Biochemist: The target is a histidine phosphatase family protein from Eubacteriales, possibly just one domain of it.

Target sequence: MKIRLFLIRHGKTKENEENRYIGSTDSGLSEGGAEEIRRNVQQDIYPQNPDIVFSSPLKRCLDTAGIIFPSRDIVVLSELKEIDFGIFEGKNHSELDGLKSYQKWIDSGGKTTIPEGESIRAFTKRTLEGIRHLEDCCNRQFEARGKSSREEIDAALICHGGTIMALRSALEKGDYFDYMTENGACHMVEL

Starting minibinder: MKLTNEEFKELYKKFIKENGEKIKSMKYKEVKKLMKEFIIESGYGDQLEEVFRKFKVLPYPMM

The two are predicted to dock like this:
Amino acid sequence: MKIRLFLIRHGKTKENEENRYIGSTDSGLSEGGAEEIRRNVQQDIYPQNPDIVFSSPLKRCLDTAGIIFPSRDIVVLSELKEIDFGIFEGKNHSELDGLKSYQKWIDSGGKTTIPEGESIRAFTKRTLEGIRHLEDCCNRQFEARGKSSREEIDAALICHGGTIMALRSALEKGDYFDYMTENGACHMVEL
Amino acid sequence: MKLTNEEFKELYKKFIKENGEKIKSMKYKEVKKLMKEFIIESGYGDQLEEVFRKFKVLPYPMM
């Protein structure tokens, strides 16, 4: 059994529109973000009928899933929520100016632990654990299907920029920040 | 000459001011190329990889 995983980054929130860090903060889509997802659906960039749909528990992902897959049951995986930006949450670069921990985080290329938040290393470990749980769900779905026609499971995951960066950098053995993806984009990986 | 923290802040602000609207519609591969070109054109080409590493962790409109 092969899993084709369609990674879909949630639509824009107001924090995204204002160049602010957002991780654990549970904002929903902005009106513009929701409209952009609706336009993307019209342009057929998302898988039409995946075998199973997963989502982060965060509102912006559930809002996005509701637009793309309005009639589908959604399997929520709490391990796949965004990196916790801790004391950086909701702030832009200028508002964090002068904060020593922010300067250290920038100077390290994002490698230090954010106060009250997560390091990229800890976040990546949690994300990969969540992907293993996703794989187990796909295996159960594949077995319930009877295995008669296809050797593939198509899964969609509505997730975050950090999720895509963590997973792709681990799979492709690259640098975490090289895998940024725009809001509403869809990228397929094989597991 | 090593880029100071104040020079880096001004460089990021300038990048967003000049490019923020157009990067909203760009794929990240193209944005990376634009960032590198901007760093070089701003006079920091001899520090390109260090400055680029720091640029990558900042929030951008296409995120």

What is the site like?

Structural biologist: It is mostly helices and loops, with hydrophobic residues such as Trp105, Ile106, Phe177 and Met180 and acidic ones such as Asp97, Asp175 and Asp178. The binder meets it mainly through its first and third helices. All the structures and binding effects here are computed, not measured.

Biochemist: Do the replacements F8N, Y12K and P61I weaken the interaction?

Structural biologist: Yes, it is predicted to weaken. Binder Phe8, Tyr12 and Pro61 originally rest against target Ile106, His93 and Asn19, respectively. The variant has no reliable pose, so I can only suspect that trading aromatic rings for polar groups costs packing.

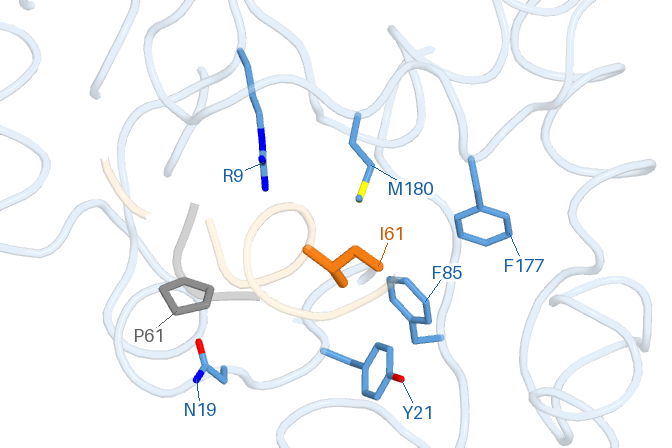
P61I overlaid on the starting pose near target Asn19 and Tyr21, with the old side chain gray, the new one orange and target residues blue. In every panel, a dashed line is a polar contact in that particular model; the discussion ignores those that don't recur across predictions.

Biochemist: If the starting design acquires K13Y and Y60L, which way does binding move?

Structural biologist: Sharply upward, the prediction says. Binder Lys13 only grazes target Ser94, whereas Tyr13 packs against His93 and Asp97 and hydrogen-bonds to the His93 backbone. Binder Tyr60 hardly reaches target Asn19, but in a shifted pose Leu60 nestles among Tyr21, Phe85, Trp105, Met165 and Met180. That greasy pocket plausibly suits leucine, though either replacement could drive the gain. This becomes the working design.

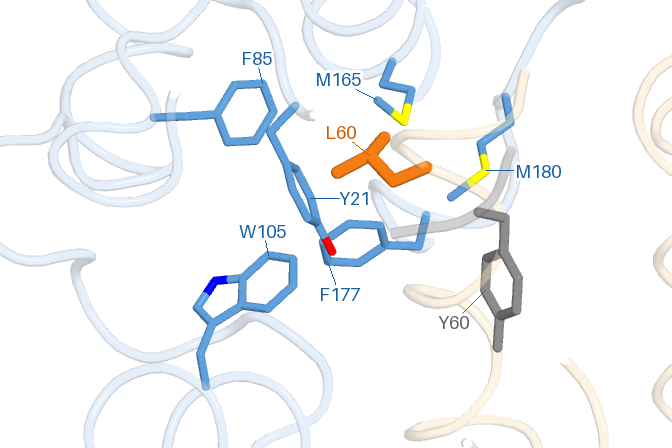
Y60L among target Tyr21, Phe85, Trp105, Met165 and Met180, with the old binder overlaid on the new pose.

Biochemist: Would a variant with I16T and K32E bind better or worse than the working design?

Structural biologist: Much worse, by prediction. Binder Ile16 leans on target His93, while the smaller Thr16 makes no lasting contact. Binder Lys32 lies near target Asp178, so glutamate there may be repelled. The pose shifts, and binder Tyr12 loses its hydrogen bond to target His93.

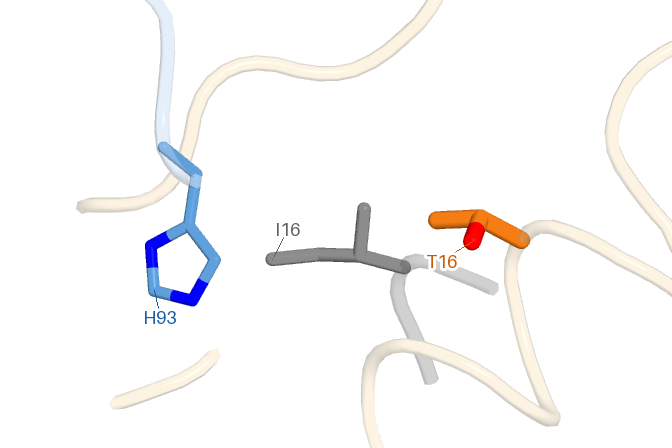
I16T beside target His93.

Biochemist: Do Y12W and L60K weaken the interaction?

Structural biologist: Yes, greatly in the model, with no dependable pose. Tryptophan lacks the hydroxyl with which binder Tyr12 can hydrogen-bond to target His93 and Tyr102. Lysine would bring a charge into the hydrophobic pocket that binder Leu60 fills, which is probably costly.

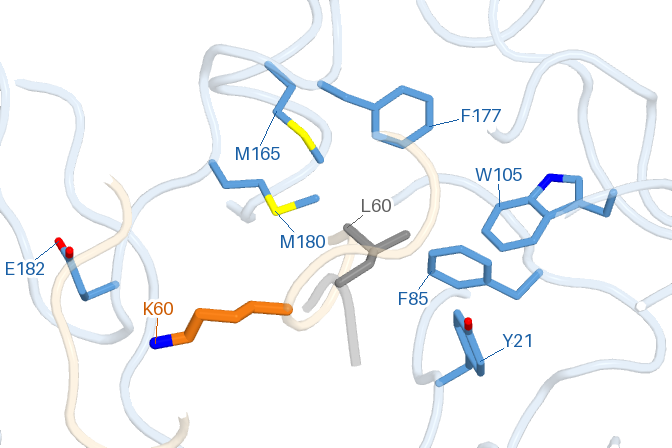
L60K overlaid on the earlier pose near target Phe85, Trp105 and Met165.

Biochemist: Suppose the working design acquires K24Q, V57I and P61I. Where does binding go?

Structural biologist: Far downward, most likely, and the binder's placement becomes uncertain. Binder Lys24 normally hydrogen-bonds to the target's Glu17 backbone. Binder Val57 fits against target Trp105, Ile106, Gly109 and Phe177, and Pro61 against Asn19, Arg20, Tyr21 and His93. Isoleucine may crowd either spot.

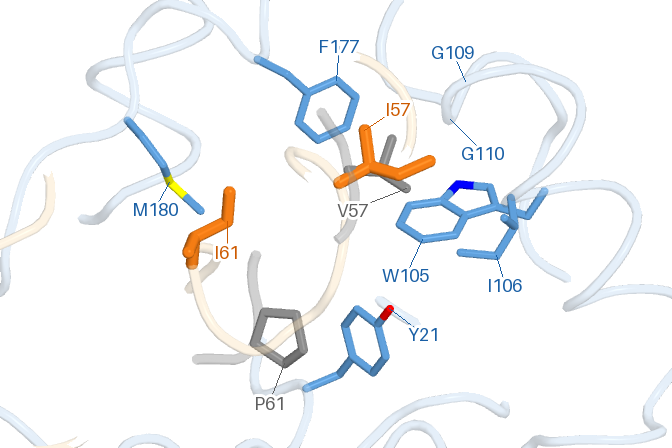
V57I and P61I near target Tyr21, Trp105, Ile106 and Phe177.

Biochemist: I'm considering ordering Y13I with L58V and P61A. Better or worse?

Structural biologist: Predicted binding is far worse, without a credible pose. Binder Tyr13, Leu58 and Pro61 all engage target His93, Leu58 through its backbone. Shrinking them together may leave that histidine poorly supported.

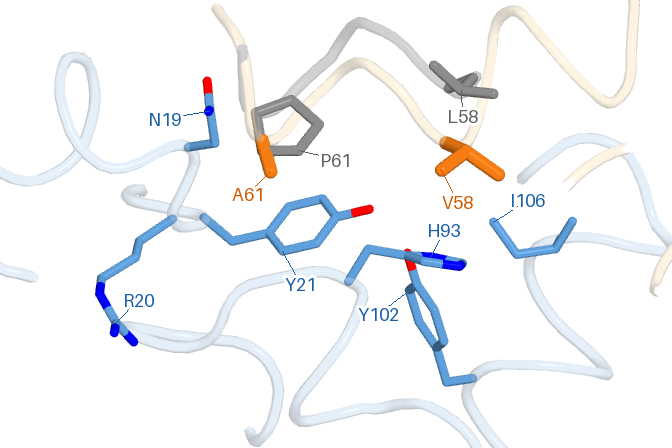
P61A and L58V near target Asn19, Tyr21, His93 and Ile106.

Biochemist: Do I16M, Y28L and V57I weaken the interaction?

Structural biologist: Yes, the computed loss is large, and no pose is trustworthy. Binder Tyr28 packs on target Met180 and hydrogen-bonds to Glu182 and the Phe177 backbone. Leucine removes its ring, while the other replacements alter packing at target His93 and Trp105. I can't separate their effects.

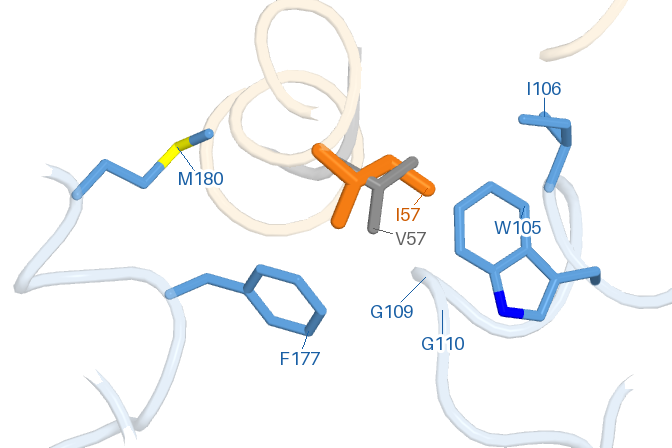
V57I beside target Trp105, Ile106 and Phe177.

Biochemist: What if the working design takes on F8L, Y28P and K56L?

Structural biologist: Binding is expected to fall steeply. Binder Leu8 loses phenylalanine's hold on target Ile106. Binder Pro28 touches target Asp178, but proline has no backbone NH to donate, and the bond to Glu182 goes. Binder Leu56 cannot keep lysine's salt bridges to target Asp175 and Asp178, and binder Lys32 picking them up evidently doesn't compensate.

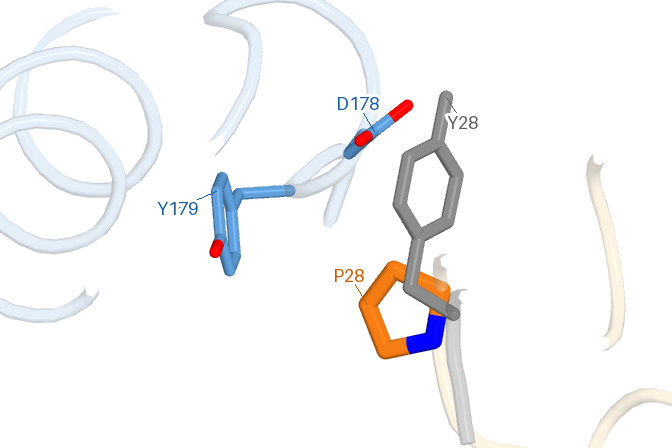
Y28P near target Asp178 and Tyr179, with the old binder overlaid on the new pose.

Biochemist: Is a design with M26K, P61H and M63G better or worse?

Structural biologist: Far worse, as modelled. Binder position 26 skims target Glu182 either way. The pose shifts, and binder His61 leaves proline's site for target Arg9 and Met180. Binder Gly63 gives up methionine's packing on target Glu182 but adds backbone hydrogen bonds to His10, Glu82 and Gly161. These apparently don't repay the lost packing.

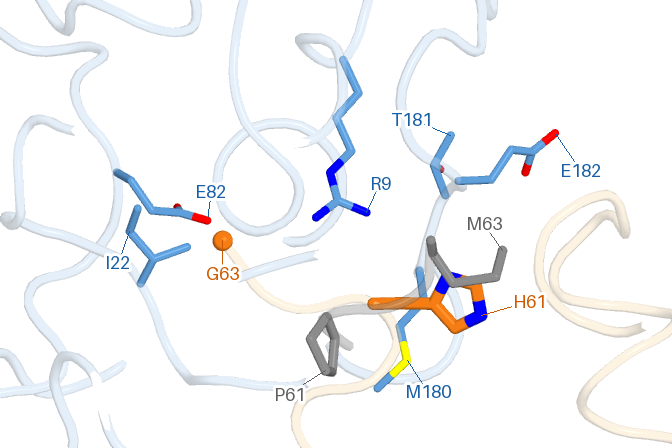
M63G and P61H near target Arg9, Glu82 and Met180, with the old binder overlaid on the new pose.

Biochemist: Do K9M, K32M and L58I weaken the interaction?

Structural biologist: Yes, predicted binding drops heavily. Uncharged binder Met9 forfeits lysine's salt bridge to target Asp97, and Met32 finds no stable partner. Binder Ile58 packs on target His93 and Ile106 in place of leucine's backbone bond to His93. The pose moves and binder Tyr12 loses its hydrogen bonds, which may add to the cost.

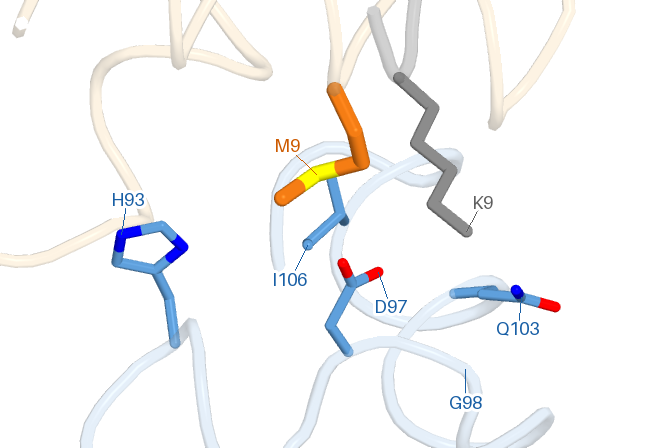
K9M near target His93, Asp97 and Gln103.

Biochemist: With F8L and R53N, which direction would binding move?

Structural biologist: Well downward, most likely, with no settled pose. Binder Phe8 packs on target Ile106, while Arg53 merely brushes Gly109. Those modest contacts don't explain so large a drop.

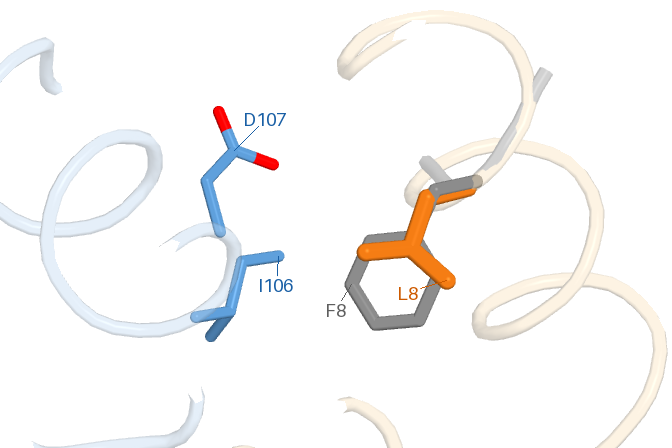
F8L overlaid on the earlier pose near target Ile106 and Asp107.

Biochemist: Would ordering P61L with M62I get me a better or worse binder?

Structural biologist: A much worse one, by prediction, and it can't be placed reliably. Binder Pro61 and Met62 both lie against target Asn19 and His93. Branched side chains may fit poorly where a compact ring and a flexible chain sit.

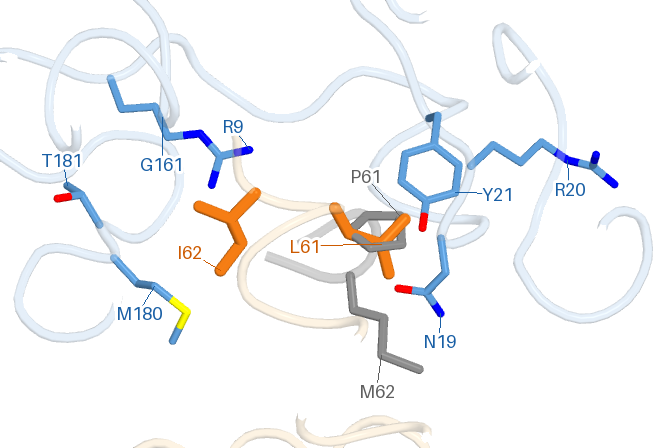
P61L and M62I near target Asn19, Arg20 and Tyr21.

Biochemist: Do Y28F and M62R weaken the interaction?

Structural biologist: Yes, severely in the model. Binder Phe28 packs on target Met180, Thr181 and Glu182 but lacks tyrosine's hydrogen bonds. Binder Arg62 abandons methionine's place at target Asn19 and His93 for a salt bridge with Glu182. The pose shifts, so that new pairing may come at the expense of the wider fit.

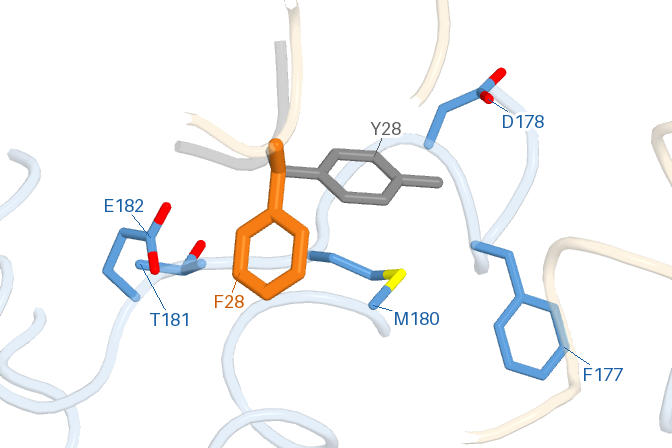
Y28F near target Phe177, Met180 and Glu182.

Biochemist: Imagine the working design with Y13R and K56L. Where does binding go?

Structural biologist: The prediction is a steep fall, with no convincing pose. The binder gives up the Tyr13 ring against target His93 and the Lys56 charge beside Asp175 and Asp178. Either could matter.

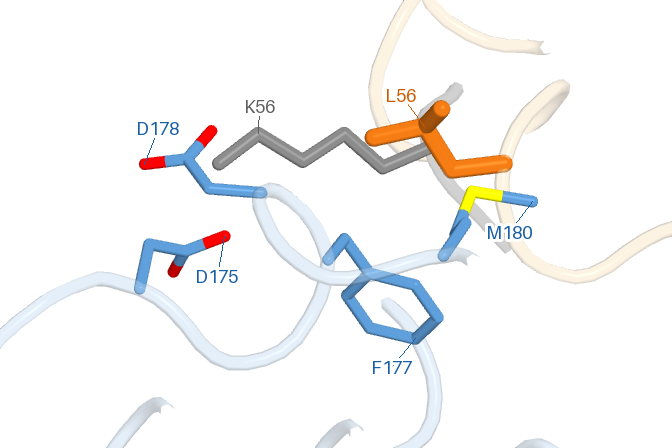
K56L near target Asp175, Phe177 and Asp178.

Biochemist: Does a design with Y28F, K54Y and P61L bind better or worse?

Structural biologist: Worse, as computed, and in a different pose. Binder Phe28 moves from target Met180 to the fringe of Asp107. Binder Tyr54 scarcely meets target Asn19, whereas lysine packs on Asp107 and Gly109. Binder Leu61 retains only target Asn19 and Tyr21. The rearrangement obscures which replacement is responsible.

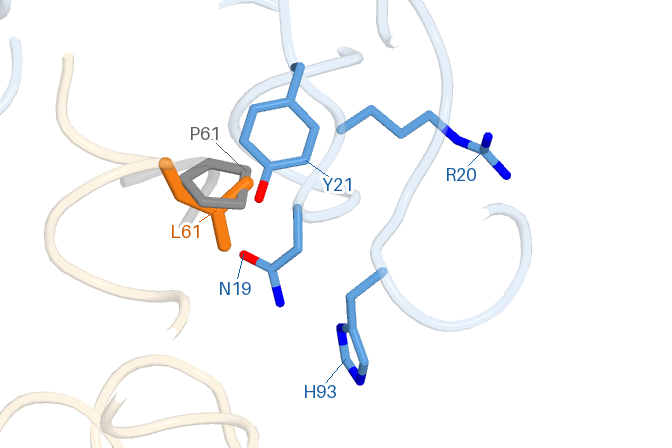
P61L near target Asn19, Arg20, Tyr21 and His93.

Biochemist: Do V57K and M62N weaken the interaction?

Structural biologist: Yes, a large loss is predicted, and the pose is unresolved. Lysine at binder position 57 would put charge against target Trp105, Ile106 and Phe177. Asparagine at binder position 62 offers less surface than methionine to target Asn19 and His93. Both plausibly hurt.

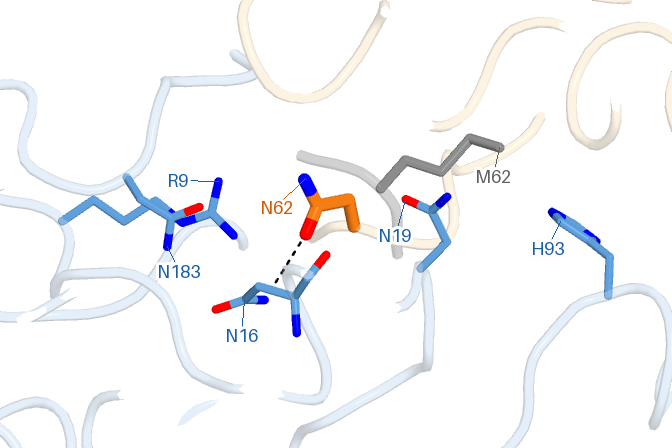
M62N near target Asn19 and His93.

Biochemist: If the working design acquires F8I, Y28F and P59F, which way does binding move?

Structural biologist: Upward, most likely, and this becomes the working design. Binder Phe28 loses the hydrogen bond to target Phe177, but keeps the Met180 packing and its backbone bond to Glu182, and adds packing on Asp178. Binder Ile8 lets go of target Ile106, and Phe59 touches Met180 less than proline does. Binder Lys9, Tyr13 and Lys32 gain hydrogen bonds to target Gln103, His93 and the Asp178 backbone, respectively. The benefit may therefore be indirect, and since Y28F also appears in losing designs, it can't take the credit alone.

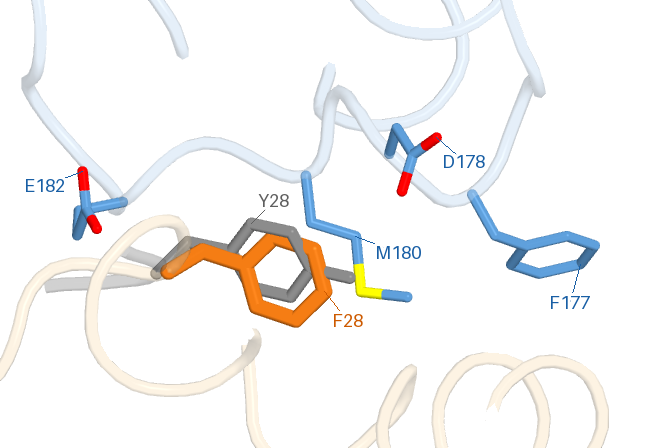
Y28F near target Phe177, Asp178, Met180 and Glu182.

Biochemist: Should I expect better or worse binding from K27W, K56R and M63K?

Structural biologist: Expect much worse. Binder Trp27 still packs on target Glu182, and Arg56 preserves lysine's salt bridges. Binder Lys63 trades methionine's packing on target Thr181 and Glu182 for a salt bridge with Glu182. Such similar contacts leave the drop unexplained.

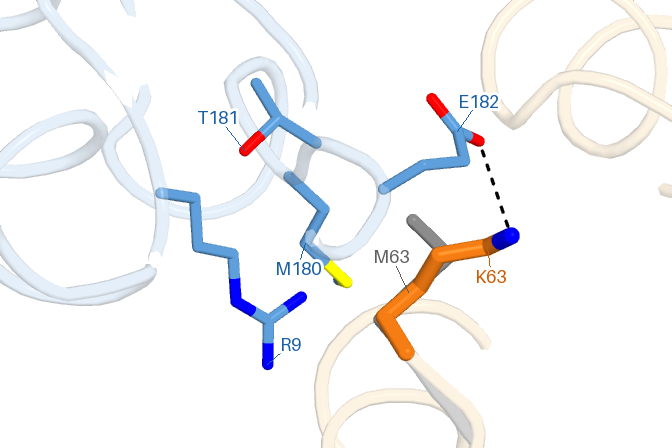
M63K near target Arg9, Met180, Thr181 and Glu182.

Biochemist: Which design comes out best overall?

Structural biologist: The one carrying K13Y, Y60L, F8I, Y28F and P59F. It is predicted to bind far better than the start, with a confidently modelled interface.

Final sequence: MKLTNEEIKELYYKFIKENGEKIKSMKFKEVKKLMKEFIIESGYGDQLEEVFRKFKVLFLPMM

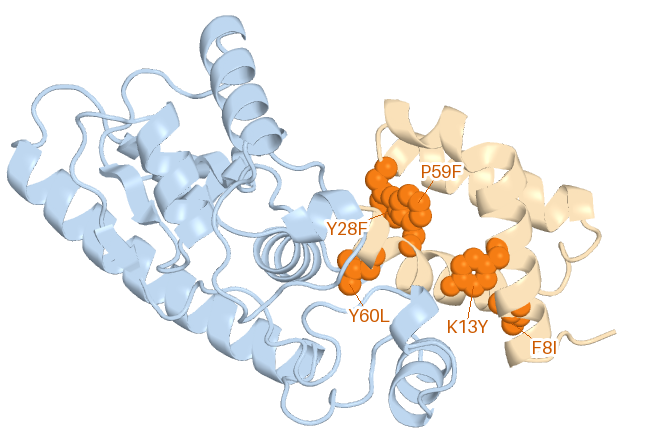
The final complex, with the target pale blue, the binder pale orange and side chains that differ from the start as orange spheres.

Biochemist: So what does this target want from a binder?

Structural biologist: The predictions favor a hydrophobic center: binder Leu60 against target Phe85, Met165 and Met180, and Val57 against Trp105, Ile106 and Phe177. Beside these, they favor compact binder Pro61 and flexible Met62 at target Asn19, and Met63 along Met180 to Glu182, its backbone bonded to Arg9.

Aromatic rings suit the flanks, with binder Tyr13 at target His93 and Phe28 at Met180. Lysines suit the acidic residues: binder Lys9 for target Asp97, Lys32 for Asp178, and Lys56 for Asp175 and Asp178.

The predictions argue against putting charge at binder positions 57 or 60, neutralizing those lysines, replacing Pro61, or trading packing for an extra salt bridge. Because every design combines replacements, these position-by-position preferences remain inferences.